Designing a nanobody against BamC

An arginine on one of the target's strands stands out at this site, because the starting nanobody met it with framework residues rather than with its loops. The target was BamC, a subunit of the beta-barrel assembly machine, from Aidingimonas. Every structure and outcome below is a computer prediction, not a measurement.

Target sequence: MKGRFLIPSMLLMLAVTGCTTTPLPEQPRAQVMAVDAGAALQEAALMFADKGYVVRYADADLGRIDAERIGRPAYRVRLEVVEQGDRVLVSFSGRRGSQPIDPVSFDPLLAELQARLGRSP

Starting nanobody (VHH): QVQLQESGGGLVQAGGSLRLSCAASGRTDSIYQVGWFRQAPGKEREFVAAIIWSSGSTNYADSVKGRFTISRDNAKNTVYLQMNSLKPEDTAVYYCAALVFPGRYDVYTYWGQGTQVTVSS

In silico complex, binder last:
């Protein structure tokens, strides 16, 4: 007696949802400012240092600052400055440990940087 | 610009001590912050300790607090890292880095070439 095997149902083609081994991407908090790119970078480095961050990397040619606030987990912030004509795009992003920081959490840093850049000497 | 030269690395038994030196030369009047960082094989470079040039304020990674002391000798433009109660986990290449404002609207980090510290059991 010859039994033909019916192909078992492929109905359990479960989409692999919620099973991610890829870290969530960082989302930037950005704002356009009418300032010099180098001035923004210098004031950002000073702001980070005054707030107890350690500046790990700064390069005015690349328009980048990496800063870290000590903790468990560490709070690591990247500031980037990109020239856009007579203005600059200033953006903050980062991670608390392996987790991306919610962009709205950067609002106090952004506001303080803007205030520093607006002060008369 | 600024040049940094580390020294004082070597092999030491667990529980022992080493003192690292970071000699700064060049335009050292533009230095704002000097820090020590370390990198073990296969790991990211991590912050160890930093000192603000003008104020003498210090910051330490949690993993080294109470064991490591950063200090500066203003007369010699040299920063020291005193490492006590060393553990095998402290084994790494140690780098000094300077946050530097060399001119108007400029900011950079300058790095030394590193010194090996090996702590044996």
């Amino acid at each position: 007696m010859k039994g033909r095997f019916l192909i078992p149902s492929m109905l359990l083609m479960l989409a692999v949802t919620g099973c991610t081994t890829t870290p969530l991407p960082e989302q930037p908090r950005a704002q356009v400012m009418a300032v010099d790119a180098g001035a923004a970078l210098q004031e950002a480095a000073l702001m980070f240092a005054d707030k107890g961050y350690v500046v790990r990397y700064a390069d005015a040619d690349l328009g980048r600052i990496d800063a870290e606030r000590i903790g468990r987990p560490a709070y690591r912030v990247r500031l980037e400055v990109v020239e856009q004509g007579d203005r600059v795009l200033v953006s903050f992003s980062g991670r608390r440990g392996s987790q991306p920081i919610d962009p709205v959490s950067f609002d106090p840093l952004l506001a303080e940087l803007q205030a520093r850049l607006g002060r008369s000497p | 610009q600024v040049q940094l030269q580390e020294s004082g690395g070597g092999l030491v038994q667990a529980g022992g001590s080493l003192r690292l030196s970071c000699a700064a030369s060049g335009r050292t009047d533009s230095i704002y912050q000097v820090g020590w960082f370390r990198q073990a094989p296969g790991k990211e470079r991590e912050f160890v300790a930093a000192i603000i040039w003008s104020s003498g304020s210090t910051n330490y990674a949690d993993s080294v607090k109470g064991r490591f002391t950063i200090s500066r000798d203003n007369a010699k433009n040299t920063v020291y890292l005193q490492m006590n109660s060393l553990k095998p986990e402290d084994t790494a290449v140690y780098y000094c880095a300077a946050l530097v404002f060399p001119g108007r609207y400029d900011v950079y980090t300058y790095w030394g070439q590193g010194t090996q510290v090996t702590v044996s059991s």

Residues are numbered sequentially along each chain, without an antibody numbering scheme. Substitutions always refer to the binder, and each variant was made from the baseline, meaning the best design up to that point.

At the start, the binder's framework and CDR2 covered the target's Val54, Arg56 and Ile70, with framework salt bridges to its Arg72 and Arg76. CDR3 formed backbone hydrogen bonds with the target's Ala58 and Ala60 and reached onto the helix carrying Gln42, Ala45 and Leu46. CDR1 touched that helix too.

1. The complex bearing Phe101 to Val, in CDR3, was predicted to be far looser than the baseline. The phenylalanine had lain against Gln42, Ala45 and Leu46 on the target's helix. Valine only grazed Leu46, and the binder adopted a different pose. In this sequence, the broad ring may have helped hold the loop against the helix.

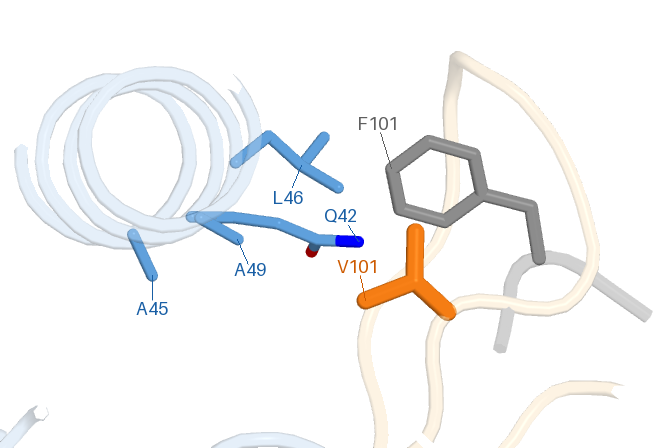
Phe101 to Val near the target's Gln42, Ala45, Leu46 and Ala49, with the old side chain in gray, the new one in orange and target residues in blue. Here and below, any dashes link polar atoms that lie close in one sampled model; the text follows the consensus of the predictions, so the two can differ.

2. When Leu99 to Trp and Asp106 to Ser were applied together in CDR3, predicted contact with the target weakened greatly. Leu99 had rested on the target's Val55, and the backbone of Asp106 had hydrogen-bonded to the target's Gln42. The variant had no reliable pose from which to read new contacts, and this pair alone could not show which substitution was responsible.

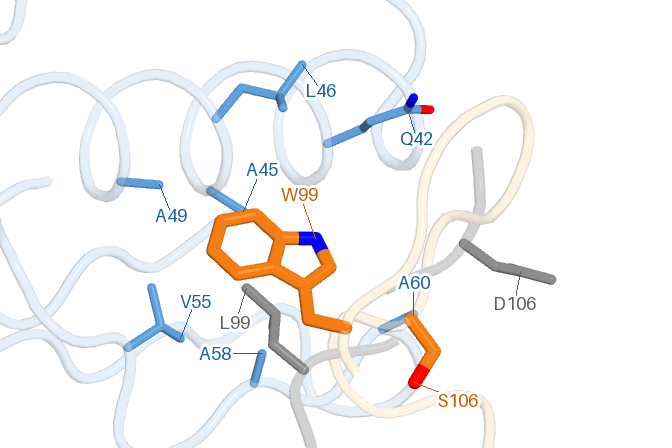
Leu99 to Trp and Asp106 to Ser, with target residues including Gln42, Val55 and Ala60.

3. Under Thr109 to Tyr, in CDR3, modelled binding was far worse. Threonine had touched the target's Tyr57 while its backbone paired with Ala58. Tyrosine kept that pairing, spread along the target from Val55 to Ala58, and hydrogen-bonded to the backbone of Val55. Meanwhile the binder's Gln33 lost its own bond to that backbone, and its Arg104 gained one to the target's Gln42. The ring may have displaced an existing partner, so a residue with more contacts need not make a better interface.

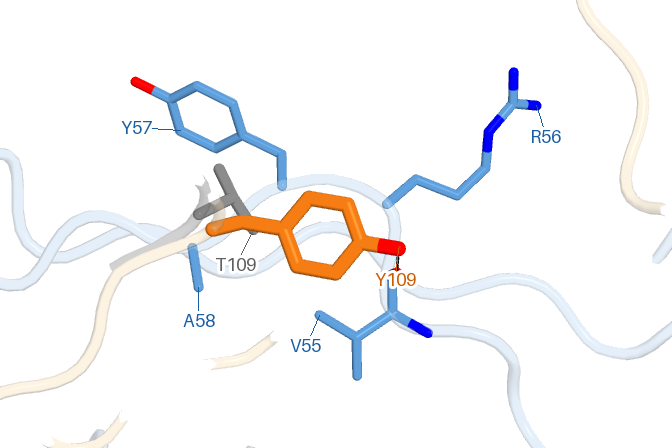
Thr109 to Tyr beside the target's Val55, Arg56, Tyr57 and Ala58.

4. With Leu99 to Trp introduced alone, the computed affinity fell steeply. Where leucine had contacted the target's Val55, tryptophan again left the binder without a dependable pose. This substitution was therefore enough to account for the result of variant 2, leaving the effect of Ser106 unknown. The indole was probably too bulky for the space between the target's strand and helix.

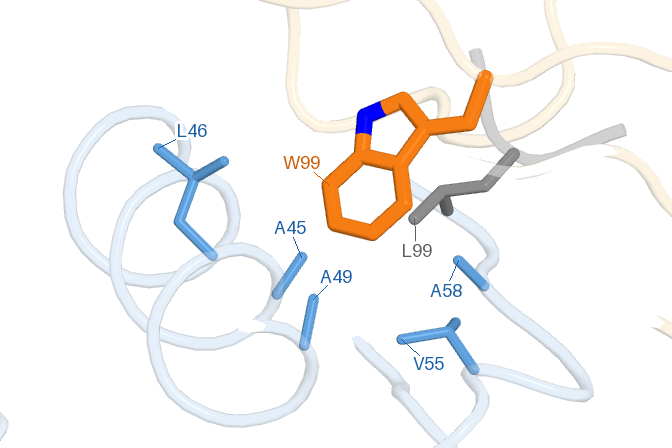
Leu99 to Trp near the target's Ala45, Leu46, Ala49, Val55 and Ala58.

5. Predicted binding under Tyr32 to Trp in CDR1 and Asn59 to Thr in CDR2 was severely impaired. Tyr32 had leaned on Leu46 and Ala49 of the target's helix, and Asn59 on Val54 of its strand. No trustworthy pose emerged for the variant. A larger ring and a branched side chain could each have disturbed a close fit, but their effects were not separated.

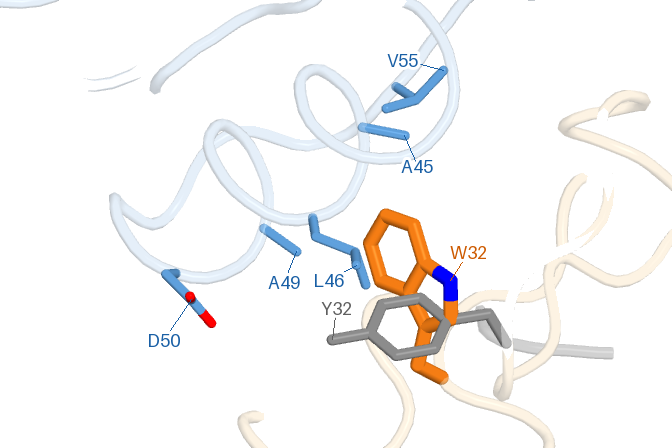
Tyr32 to Trp near the target's Leu46, Ala49 and Asp50.

6. The variant with Gln33 to Phe in CDR1 and Tyr105 to Val in CDR3 was expected to bind far less tightly than the baseline. Gln33 had hydrogen-bonded to the backbone of the target's Val55, while Tyr105 had covered the target's Asp36, Gly38 and Ala39. The variant could not be placed with confidence. A phenylalanine side chain cannot make the glutamine's bond, which offers one possible explanation, although the valine may also have contributed.

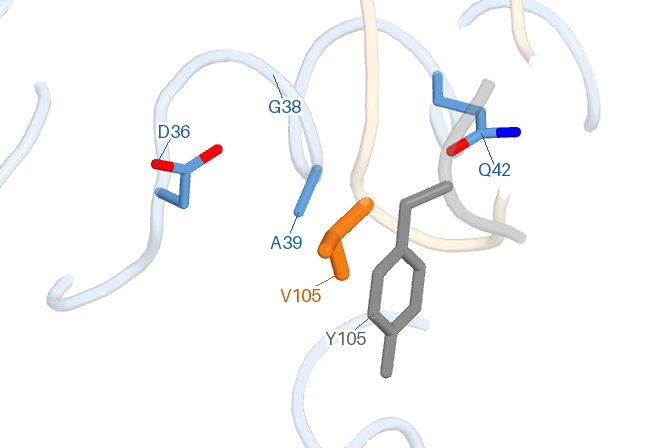
Tyr105 to Val near the target's Asp36, Gly38, Ala39 and Gln42.

7. The complex bearing Gln33 to Arg and Phe101 to Leu was predicted to be much looser than the baseline. These substitutions altered both the bond to the target's Val55 backbone and the ring lying on its Gln42, Ala45 and Leu46. The resulting pose was too uncertain to interpret. Arginine can donate hydrogen bonds, but it is longer than glutamine and brings a charge near the target's Arg56. Neither substitution could be blamed individually.

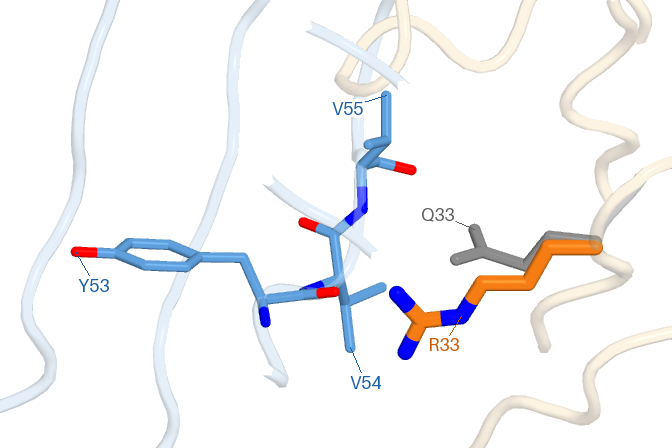
Gln33 to Arg, with the variant laid onto the earlier design's pose, near the target's Tyr53, Val54 and Val55.

8. When Asn59 to Asp and, in CDR3, Val107 to Leu were applied, modelled contact weakened sharply. The new aspartate kept the contact with the target's Val54, reached Ile70 and formed a salt bridge with Arg56, but it also sat near the like charge of Glu68. Val107 had fitted against the target's Leu41 and Ala58 and paired its backbone with Ala60, whereas leucine moved over to Gln42 and Ala45.

The whole pose shifted. Some contacts appeared elsewhere, but the binder's Tyr32 left the target's Leu46, Phe37 left Arg56, and Glu44 lost its salt bridge to Arg76. The new ion pair apparently did not make up for this rearrangement, whichever substitution drove it.

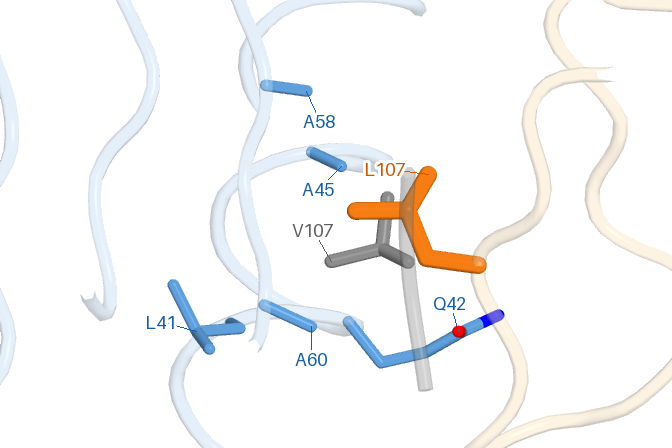
Val107 to Leu among the target's Leu41, Gln42, Ala45, Ala58 and Ala60.

9. Under Phe101 to Tyr and Tyr105 to Asp, predicted binding was worse. Tyr101 retained the phenylalanine's helix contacts and added a hydrogen bond to the backbone of the target's Leu46. Asp105 still touched the target's Gly38 and Ala39, but placed a negative charge beside its Asp36. Repulsion between the carboxylates was a plausible cause, though the paired change did not isolate it.

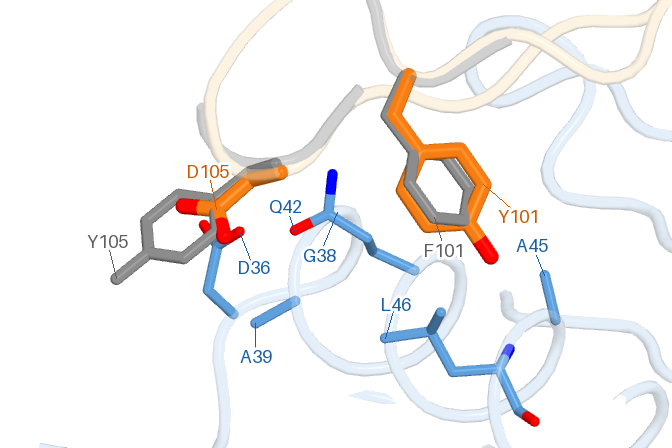
Tyr105 to Asp and Phe101 to Tyr, with the target's Asp36, Gly38, Ala39, Gln42, Ala45 and Leu46.

10. With Trp53 to Arg introduced in CDR2, the computed affinity rose. Neither side chain made a lasting contact with the target. Elsewhere, the backbone of the binder's Arg104 gained a hydrogen bond to the target's Gln42, and Gln33 lost its bond to the target's Val55. The same exchange had accompanied the poor result of variant 3, so the contacts did not explain the gain. Arg53 was carried into the new baseline.

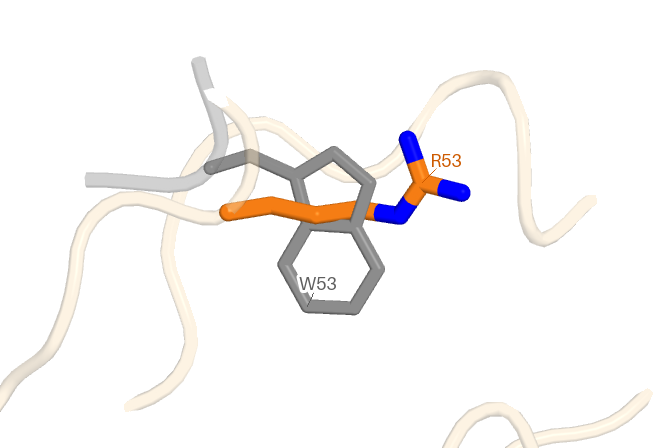
Trp53 to Arg, with no target residue close enough to be drawn.

11. Predicted binding under Tyr105 to Gly and Tyr108 to Lys, both in CDR3, was improved. Position 105 gave up its packing on the target's Gly38 and Ala39, and the glycine backbone hydrogen-bonded to Gln42 instead. Tyr108 had stretched across the target's Asp59, Ala60 and Asp61, with a hydrogen bond to Asp61, while lysine formed a salt bridge with Asp59.

The binder's Gln33 also regained its bond to the target's Val55 and touched Val54, although Asn59 and Arg104 lost their bonds to the target's Gly52 and Gln42. Glycine may have let the loop settle differently, and lysine suited the acidic patch, but the credit belonged to the pair. Both were kept.

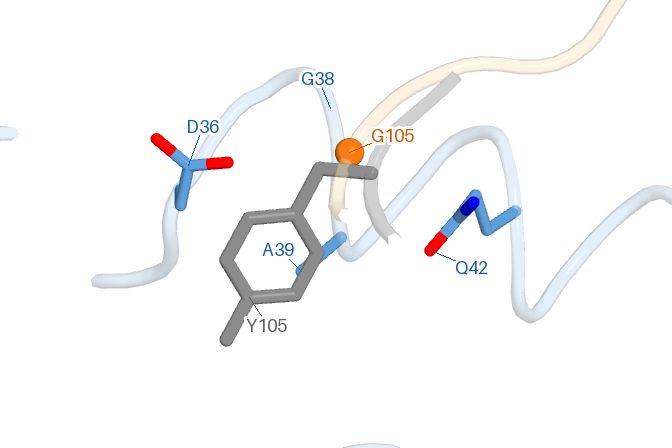
Tyr105 to Gly near the target's Asp36, Gly38, Ala39 and Gln42.

12. The Phe101 to Val variant of this new baseline was predicted to bind more tightly. Valine held on to the target's Gln42 and Leu46 while giving up Ala45. The binder's Asn59 came to rest on the target's Gly52, but Gly103 and Asp106 lost their backbone bonds to Gln42, and Val107 drew away from Ala58. These contacts offered no clear reason for the gain.

The same substitution had been very damaging in variant 1. With Arg53, Gly105 and Lys108 now present, the loop could perhaps bring a short side chain to the helix without changing the pose. A substitution's effect can thus depend on the sequence around it. Val101 joined the baseline.

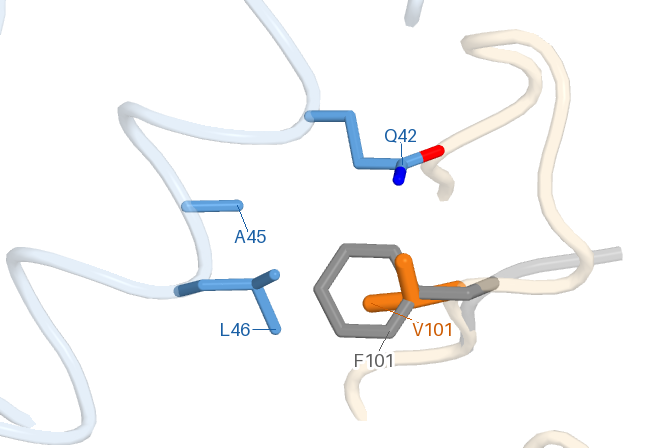
Phe101 to Val beside the target's Gln42, Ala45 and Leu46.

13. The complex bearing Gly103 to Ala, in CDR3, was predicted to be about as tight as the baseline. Both residues merely brushed the target's Gln42. The binder's Pro102 gained a backbone bond to Gln42, while Asp106 settled on the target's Ala60, near the like charge of Asp61. The added methyl group seemed to be tolerated without benefit, and Gly103 stayed.

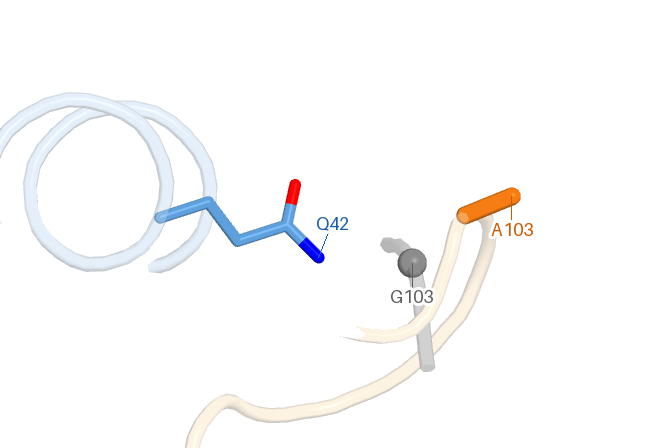
Gly103 to Ala beside the target's Gln42.

14. When Tyr32 to His and Asp106 to Ile were applied, computed contact weakened markedly. In the baseline, Tyr32 covered the target's Leu46, Ala49 and Asp50 and hydrogen-bonded to Asp50. The shorter histidine reached only Leu46. Isoleucine lay more fully on the target's Ala60 than aspartate had.

Further off, the binder's Gln33 and Asn59 picked up packing on the strand, but Gln33 lost a bond to the target's Tyr53, Phe37 left Val54, and Glu44 lost its bridge to Arg76. Losing the tyrosine's reach was a likely contributor, though the isoleucine could not be excluded.

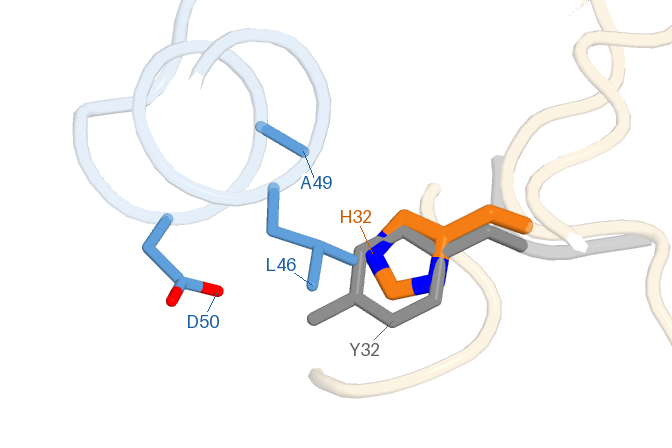
Tyr32 to His near the target's Leu46, Ala49 and Asp50.

15. Under Lys108 to Val, modelled binding was essentially unaffected. In this baseline the lysine no longer held a salt bridge and only skimmed the target's Ala58 and Asp59. Valine skimmed Ala58 alone. The binder's Gly103 and Asp106 regained backbone bonds to the target's Gln42 and Gln33 reached Ala49, while Val101 slipped off Leu46. A positive charge at 108 therefore appeared dispensable in this setting. The baseline retained lysine.

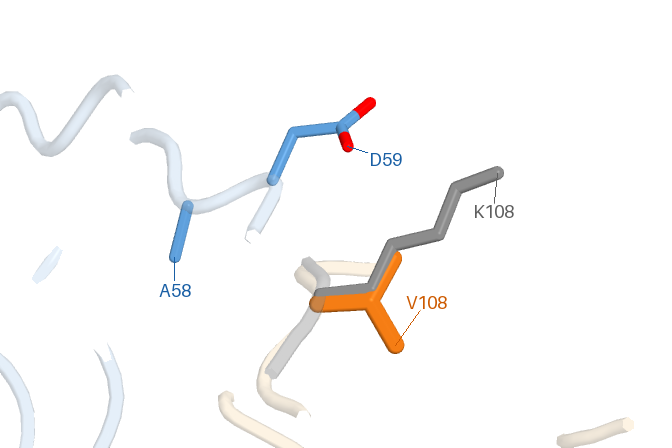
Lys108 to Val near the target's Ala58 and Asp59.

16. With Arg104 to Asn introduced in CDR3, the predicted affinity held roughly steady. Each side chain made only glancing contact with the target's Gln42. The binder's Gly103 gained a backbone bond to that glutamine, and Val107 lost contact with the target's Leu41. The arginine's length and charge seemed to add little here, and the baseline was unchanged.

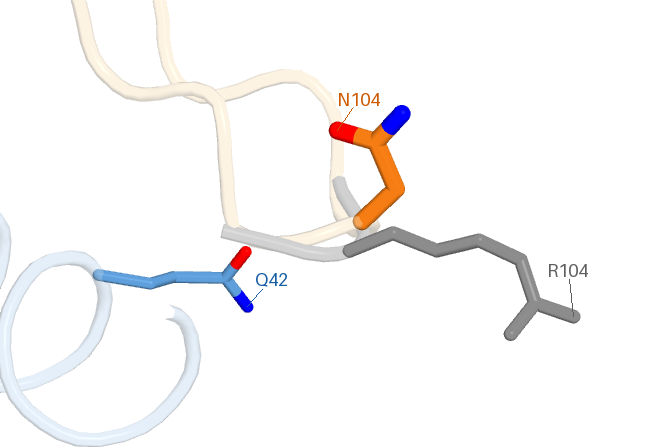
Arg104 to Asn beside the target's Gln42.

17. Predicted binding under Tyr32 to Trp alone was impaired. Like histidine, tryptophan kept only the contact with the target's Leu46, losing Ala49, Asp50 and the hydrogen bond to Asp50. The binder's Gln33 again lost its bond to the target's Tyr53 and Phe37 left Val54, while Asn59 moved from the target's Gly52 to Val54. Since a smaller and a larger ring lost the same contacts, tyrosine's shape and terminal hydroxyl probably mattered more than aromatic bulk. Tyr32 stayed.

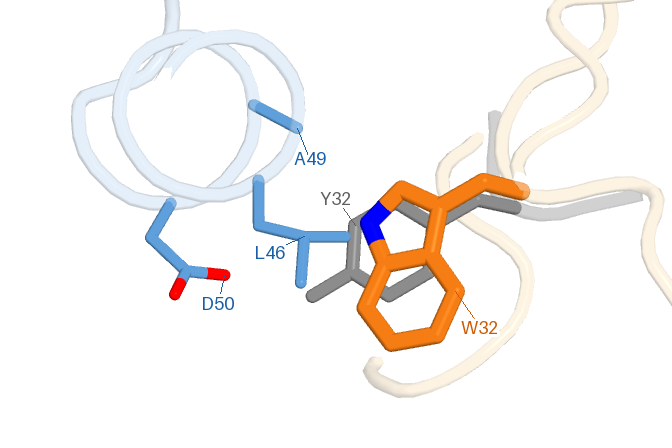
Tyr32 to Trp beside the target's Leu46, Ala49 and Asp50.

The best design overall was variant 12, which carried Trp53 to Arg, Phe101 to Val, Tyr105 to Gly and Tyr108 to Lys. It was predicted to bind far better than the starting nanobody, and its interface was modelled with confidence.

Final sequence: QVQLQESGGGLVQAGGSLRLSCAASGRTDSIYQVGWFRQAPGKEREFVAAIIRSSGSTNYADSVKGRFTISRDNAKNTVYLQMNSLKPEDTAVYYCAALVVPGRGDVKTYWGQGTQVTVSS

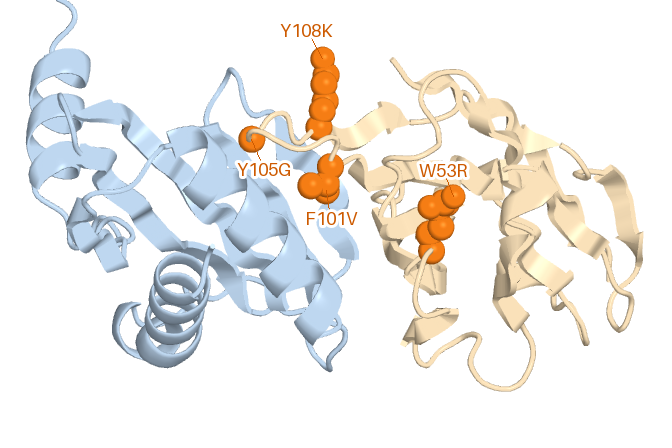
The whole final complex, with the target in pale blue, the binder in pale orange and the side chains that differ from the start as orange spheres.

Along the target's strands, the predictions favored modest side chains and preserved backbone pairing. The binder's Thr109 paired with the target's Ala58 and Val107 with Ala60, Leu99 fitted against Ala45 and Val55, and Gln33 bonded to the backbone of Tyr53 and Val55. The framework supplied Phe37, Phe47 and Trp111 as aromatic cover over the target's Val54, Arg56 and Ile70, along with the acidic Glu44 and Asp62 opposite its Arg76 and Arg72. These framework residues were never varied, so their value was inferred from the structures alone.

On the target's helix, the predictions favored tyrosine at binder position 32, spanning Leu46 to Asp50, and a CDR3 backbone able to hydrogen-bond to Gln42. Valine at 101 was preferred only once Arg53, Gly105 and Lys108 were in place. Arg53 helped without a steady contact, and positions 103, 104 and 108 each tolerated the replacement tried in the best design.

The predictions argued against large aromatics at binder positions 99 and 109, and against tryptophan at 32. More tentatively, because the evidence came from paired substitutions, they argued against replacing Gln33, lengthening Val107, or placing an acidic side chain beside the target's Asp36 or Glu68.